Biochemist: How does a helical binder grip a surface of strands and loops where greasy side chains lie among polar and acidic ones? That is the problem posed by this DUF1573 domain-containing protein from Odoribacteraceae.

The target sequence is MYKIILSLLCILGYSCTAPKPDLVLSTSIYDFGILETNHIYKGAVIIKNAGKGVLKIQAVDPDCSCTDVSVTKKELSAGDTCLLKFIYNTHLKSGKYENYICITANTDSLVHILQINSLVDL

The 68-residue starting minibinder is DFEEFLEQLFKDIQYYFMYEKARRELEEMIRKASSPSESKLRRFLKRRLMKLDRDYRRYVRRRLRELQ

Predicted complex (target, then binder):
């Protein structure tokens, strides 16, 4: 009885600690600084799987057609990294901008936000 | 056949739970982004929530047609 109960407790504790992915961005705010209008600018941030489960990146969605976004890997093993790459077009822009990228993944918090700042000078 | 039906039913249930979780997270983020300086973030999150709801309604409508 005692040994069976102890074994069941170990099994339950082991199942409760199933490995989980953990998405960490190198920064939550990327600042382009001062940009020229009517140009193309490239940026990137690092996505790291700081968890012990496999991280699956399900979607990356920008707030504007002015921004093109991709990831270099959609699946990350524990401790692995990839790049979230974006191309920002300042066509017909002038002034201060705050743009956003929504990242959806199989993490406990499904939604992750990257903010992109710029000041587009005439 | 019945196995295909069960497989698709499981996918429909998984899709529903993913949708509901994403919806609740976006609603919480919108509520937390309440300051005037966060108005652009709040509008972006609201647009993401509206798209999520539209995509789910489209999925459900398609699945109902397939089951007719």
């Amino acid at each position: 009885m005692y040994k069976i109960i102890l074994s069941l407790l170990c099994i339950l504790g082991y199942s409760c600690t199933a490995p989980k992915p953990d998405l960490v961005l190198s920064t939550s705010i990327y600042d382009f600084g001062i940009l020229e209008t009517n140009h193309i600018y490239k940026g990137a941030v690092i996505i790291k799987n700081a968890g012990k489960g496999v991280l699956k990146i399900q979607a990356v969605d920008p707030d504007c057609s002015c921004t093109d976004v991709s990831v270099t890997k959609k699946e990350l093993s524990a401790g692995d990294t990839c790049l979230l790459k974006f191309i920002y077009n300042t066509h017909l822009k002038s002034g201060k901008y705050e743009n956003y990228i929504c990242i959806t993944a199989n993490t406990d918090s499904l939604v992750h936000i990257l903010q992109i700042n710029s000041l587009v000078d005439l | 056949d019945f196995e295909e039906f069960l497989e698709q039913l499981f996918k429909d249930i998984q899709y529903y739970f993913m949708y509901e979780k994403a919806r609740r997270e976006l609603e919480e983020m919108i509520r937390k982004a309440s300051s005037p300086s966060e108005s652009k973030l709040r509008r972006f999150l609201k647009r993401r929530l509206m798209k999520l709801d539209r995509d789910y309604r489209r999925y459900v409508r398609r699945r109902l047609r397939e089951l007719q």

Structural biologist: The structures and the effects on binding are all computed, and none is measured. Two binder helices share the job. On the first, K21 hydrogen-bonds to the backbone of target D108, and E25 to that of L110 and V111, while L26 and M29 rest against V111. On the second, L41 and F44 meet target Y100, L45 meets I113, and R48 forms a salt bridge with D61.

Biochemist: What does M29F do, in the binder's first helix?

Structural biologist: It scores below the starting design, which stays as the current lead. Methionine touches target V111, and phenylalanine reaches both V111 and I113. The wider contact doesn't explain the loss, though a rigid ring may fit less comfortably than a flexible chain.

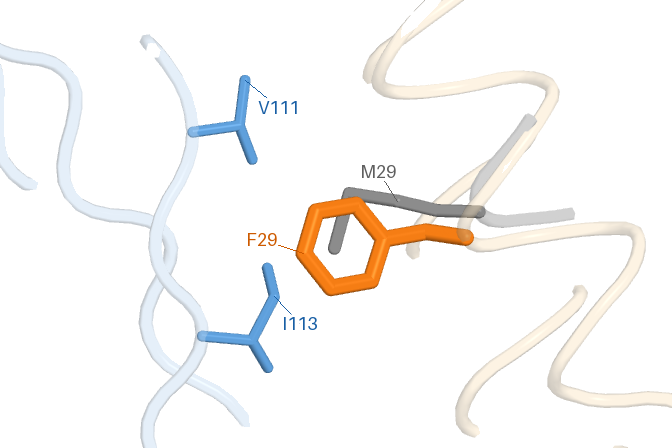
M29F beside target V111 and I113, with the old side chain gray, the new one orange and target residues blue. Dashes in these pictures mark polar contacts in a single prediction; the text follows the consensus of the predictions, so the two can differ.

Biochemist: And M18F, earlier in that helix?

Structural biologist: This candidate scores above the start and becomes the current lead. Methionine only grazes target Q58 and L110, whereas phenylalanine settles against T104 and L110. Its broad face probably covers the threonine methyl group and the leucine more fully.

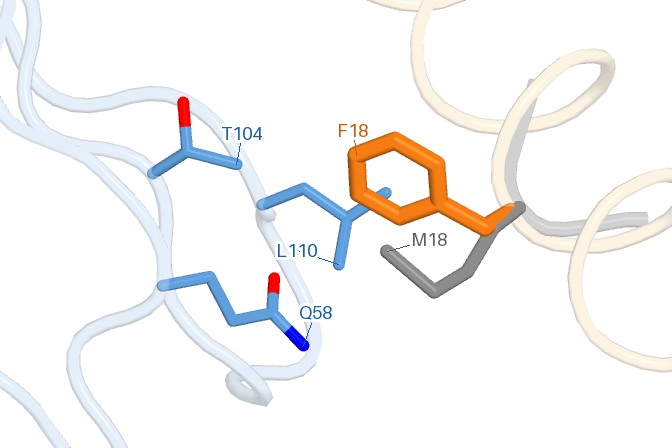
M18F with target Q58, T104 and L110.

Biochemist: How does R61E fare, in the second helix?

Structural biologist: It scores level with the current lead and isn't kept. Neither side chain at binder position 61 makes a lasting contact with the target, which is presumably why reversing the charge matters so little.

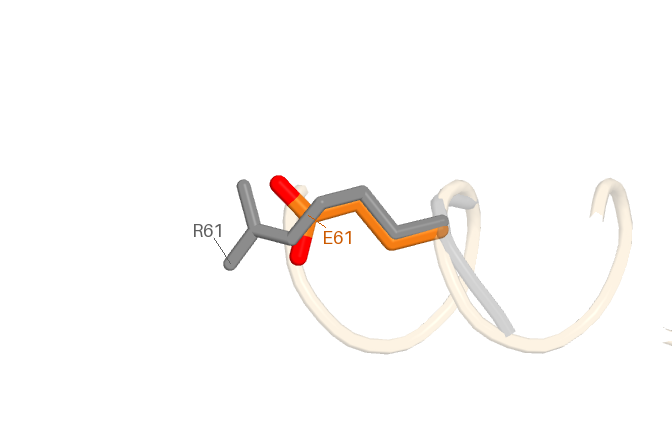
R61E, with the old binder laid onto the new pose and no target residue near enough to draw.

Biochemist: What about L26F/R48Q, one substitution in each helix?

Structural biologist: The pair scores above the current lead, and both are carried forward. F26 keeps leucine's contact with target V111 and extends to C102. Q48 stays against C102 and replaces arginine's salt bridge to D61 with a hydrogen bond. Fuller coverage of the nonpolar cysteine could help, but neither substitution can be credited separately.

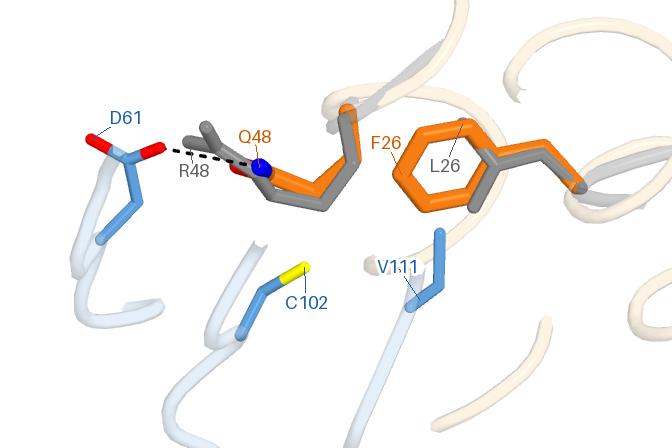
L26F/R48Q with target D61, C102 and V111, the old binder laid onto the new pose.

Biochemist: How does E3D/L45K compare, again spanning both helices?

Structural biologist: It scores far below the current lead and is dropped. Binder position 3 has no stable target contact either way. K45 still lies against target I113, but brings a charge where leucine offers only hydrocarbon. Binder M29 loses contact with I113 as L41 gains it, and K40 reaches target Y100 and the E98 backbone. I suspect the charge beside isoleucine, although the pair doesn't isolate it.

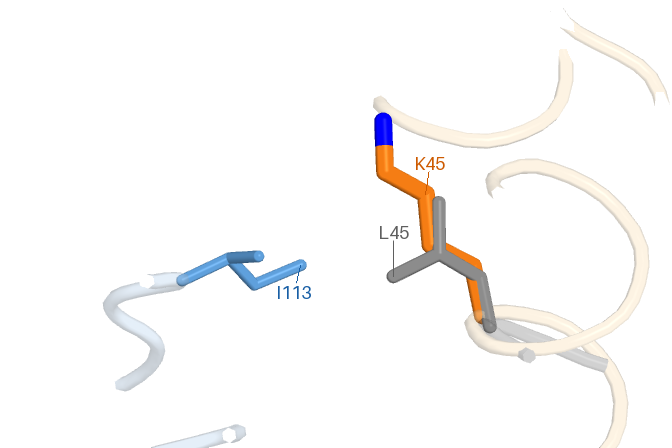
L45K next to target I113.

Biochemist: What happens with A22K, in the first helix?

Structural biologist: It scores above the current lead and takes its place. Alanine merely brushes target L110. Lysine lies along T104 and V111 and hydrogen-bonds to T104, while binder F44 loses contact with target P62. Lysine seems suited to this mixed patch, with a hydrocarbon stem for the nonpolar surfaces and an amino group for the threonine.

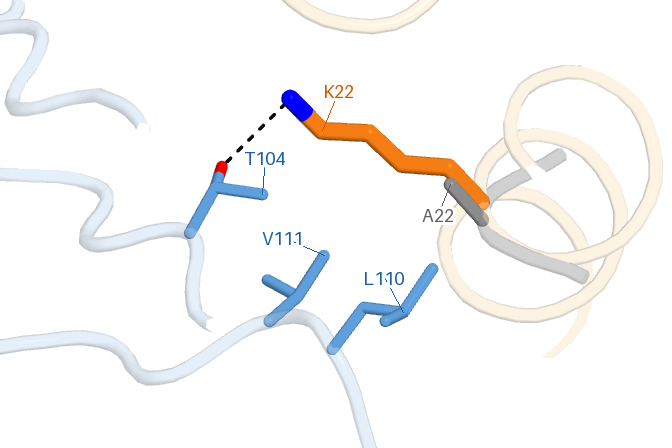
A22K among target T104, L110 and V111.

Biochemist: And K51R, in the second helix?

Structural biologist: The result is essentially unchanged, so K51 stays. Lysine hardly reaches target D61, while arginine forms a salt bridge with it. Water may compete well enough for both charges that pairing them gains little.

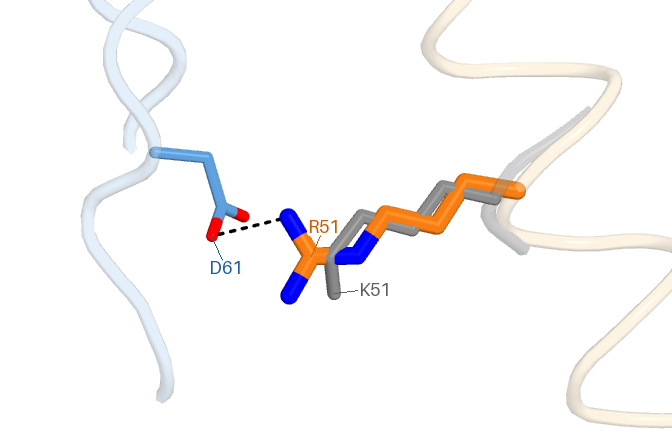
K51R with target D61.

Biochemist: What does F2Y do, at the binder's amino terminus?

Structural biologist: It scores about even with the current lead and isn't adopted. Neither ring holds a persistent contact with the target, so the added hydroxyl has no evident partner there.

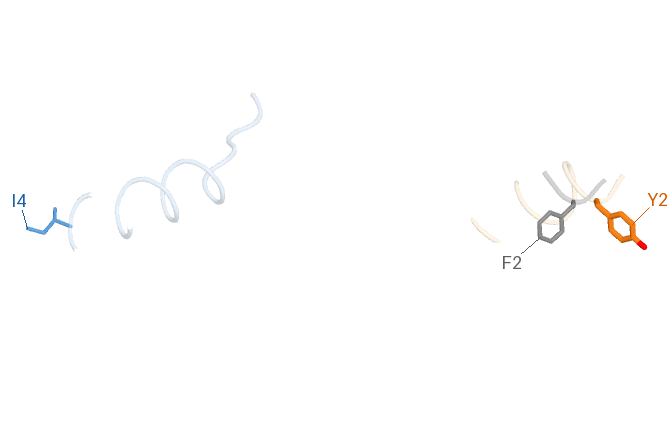
F2Y with target I4.

Biochemist: How does F18M fare, in the first helix?

Structural biologist: Restoring methionine scores below the current lead, so F18 remains. M18 keeps contact with target L110 but gives up T104. Binder K22 also loses its hydrogen bond to T104 and its contact with V111. The ring may therefore help position the lysine a helical turn away, besides covering the target itself.

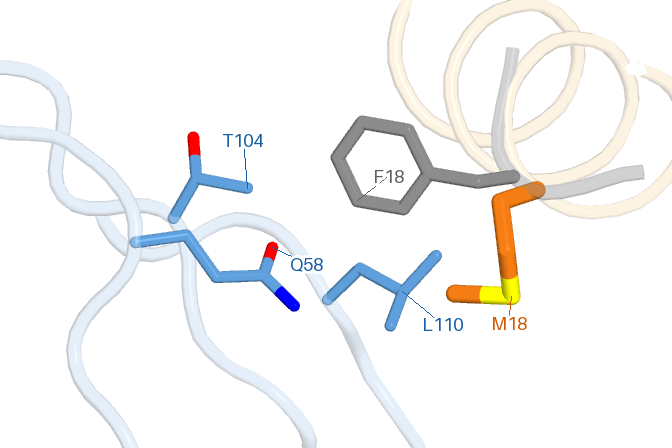
F18M with target Q58, T104 and L110.

Biochemist: What about K22H/F26I, on adjacent turns of that helix?

Structural biologist: Together they score far below the current lead, and neither is kept. H22 touches target L110 and V111 but lacks lysine's hold on T104, which binder F18 also loses. I26 retains V111 without reaching C102. Binder E3 gains a salt bridge to target K3, and R47 a hydrogen bond to the D63 backbone, evidently without compensating. Either shorter side chain could be responsible.

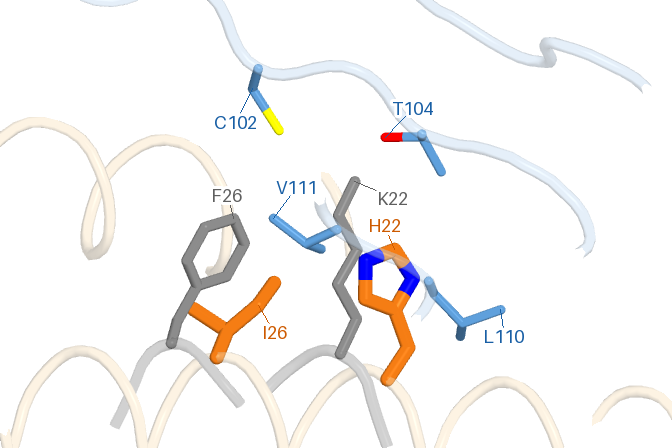
K22H/F26I with target C102, T104, L110 and V111.

Biochemist: And K22Y?

Structural biologist: This candidate scores far below the current lead, which keeps its lysine. Tyrosine touches target T104, L110 and V111, and hydrogen-bonds to Q58 instead of T104. Meanwhile binder F18 comes away from both T104 and L110. I infer that the two rings compete for a patch that a slender lysine can share.

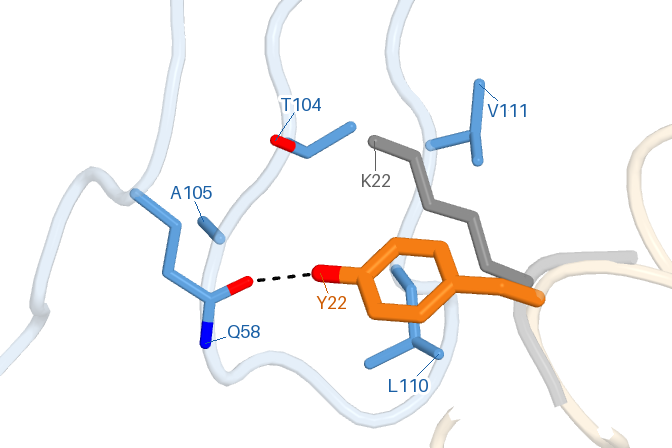
K22Y with target Q58, T104, A105, L110 and V111.

Biochemist: What does E3R do, near the start of the first helix?

Structural biologist: It makes no appreciable difference, and E3 stays. Neither glutamate nor arginine engages the target consistently here. That tolerance also makes L45K the likelier cause of the loss with E3D/L45K.

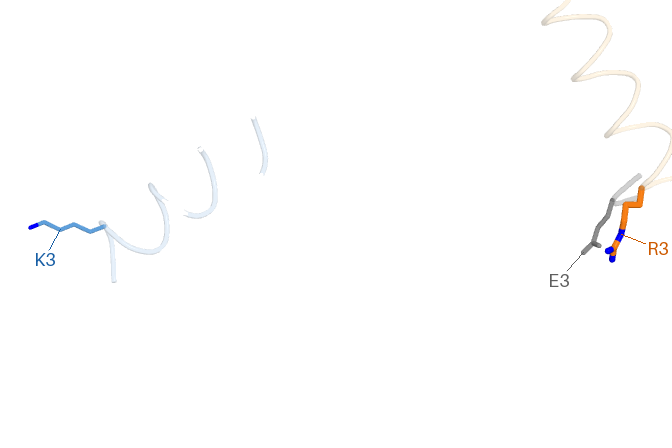
E3R with target K3.

Biochemist: How does F18Y/E25P compare, both in the first helix?

Structural biologist: It scores far below the current lead and is discarded. Y18 leaves target T104 and L110 and only skims Q58. P25 sits against S109, L110 and V111, but cannot make glutamate's hydrogen bonds to the target backbone. Binder K21 loses its bond to the D108 backbone, and K22 its bond to T104 and contact with V111. Proline may also distort the helix, though this pair alone can't assign blame.

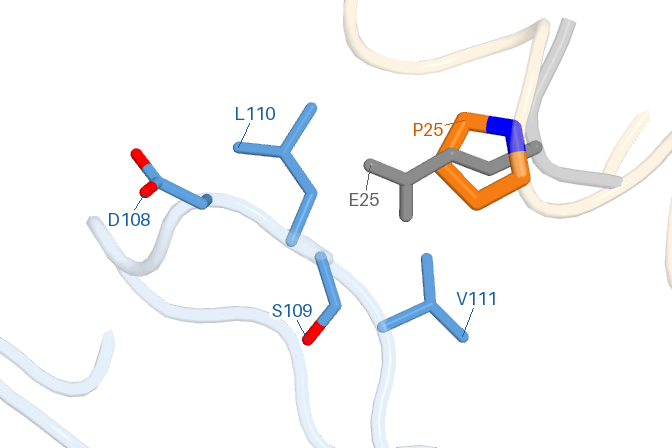
E25P with target D108, S109, L110 and V111.

Biochemist: And F18Y by itself?

Structural biologist: It scores on a par with the current lead, so phenylalanine is retained. Tyrosine rests against target T104 and L110 just as phenylalanine does, suggesting that the ring is what counts. This points to E25P as the main trouble in the preceding pair.

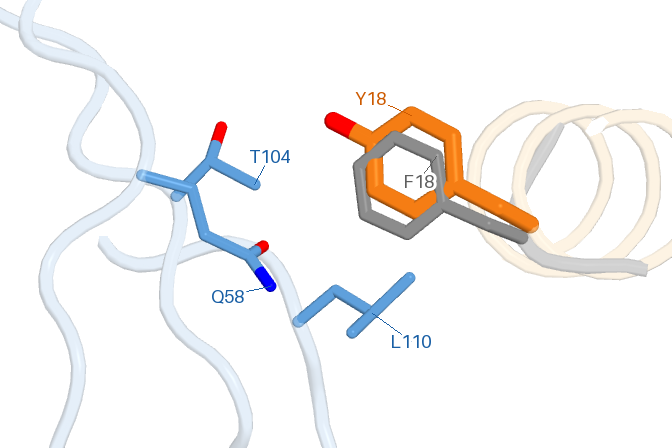
F18Y with target Q58, T104 and L110.

Biochemist: What happens with L45R, in the second helix?

Structural biologist: It scores far below the current lead, and L45 stays. Leucine's contact with target I113 disappears, arginine finds no stable replacement, and the binder shifts on the target. Together with the lysine candidate, this suggests that the spot beside I113 accommodates a long, charged side chain poorly.

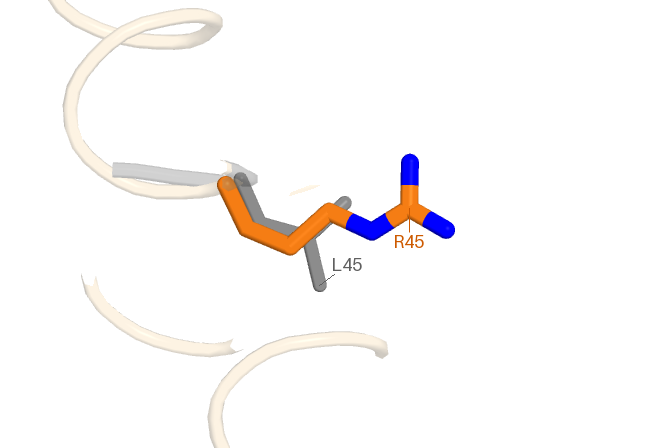
L45R, with the old binder laid onto the new pose and no target residue close enough to show.

Biochemist: And L6M, early in the first helix?

Structural biologist: The two score about the same, so L6 is retained. Leucine touches target I4, while methionine holds no regular contact, so that interaction appears dispensable.

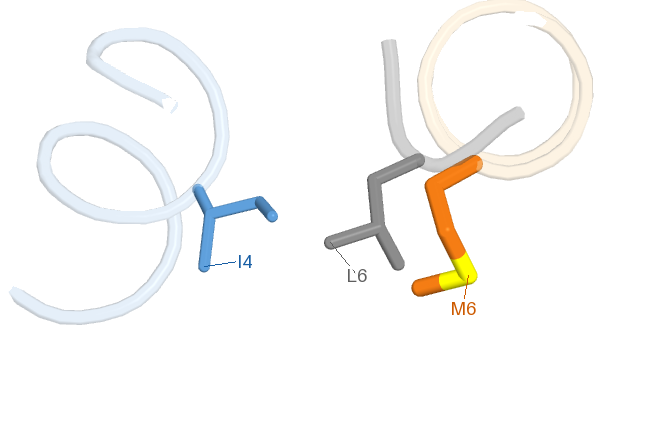
L6M with target I4.

Biochemist: Which design comes out best overall?

Structural biologist: The one carrying M18F/A22K/L26F/R48Q. It scores far above the start, and its interface is predicted with confidence.

Its sequence is DFEEFLEQLFKDIQYYFFYEKKRREFEEMIRKASSPSESKLRRFLKRQLMKLDRDYRRYVRRRLRELQ

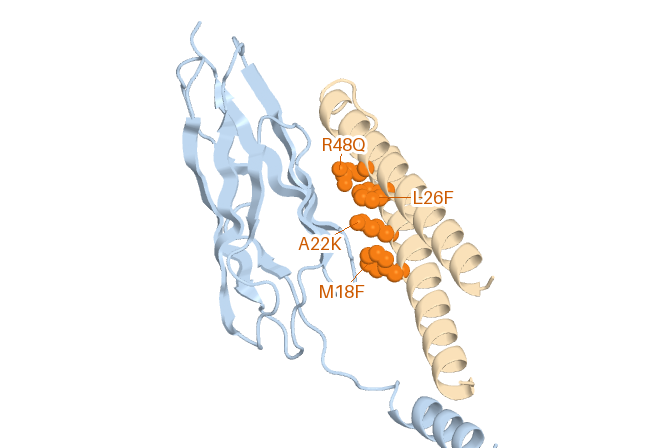
The final complex, with the target pale blue, the binder pale orange and side chains that differ from the start as orange spheres.

Biochemist: So what does this target want from a binder?

Structural biologist: The predictions favor an aromatic ring at binder position 18, over target T104 and L110, and a slender lysine at 22 that hydrogen-bonds to T104. They favor keeping E25, which joins K21 in hydrogen-bonding to the backbone of the target's loop and adjoining strand. Near target V111, flexible M29 is preferred to phenylalanine. F26 and Q48, both against C102, are supported as a pair, although the Q48 hydrogen bond to D61 doesn't persist in the final model. On the second helix, nonpolar L45 belongs against I113, while L41 and F44 cover Y100 but remain untested.

The predictions argue against a positive charge at binder position 45, proline at 25, tyrosine at 22 beside F18, and the K22H/F26I combination. The substitutions tried at 2, 3, 6 and 61 change little, as does adding a salt bridge from 51. An added contact seems most useful when it leaves the neighboring ones in place.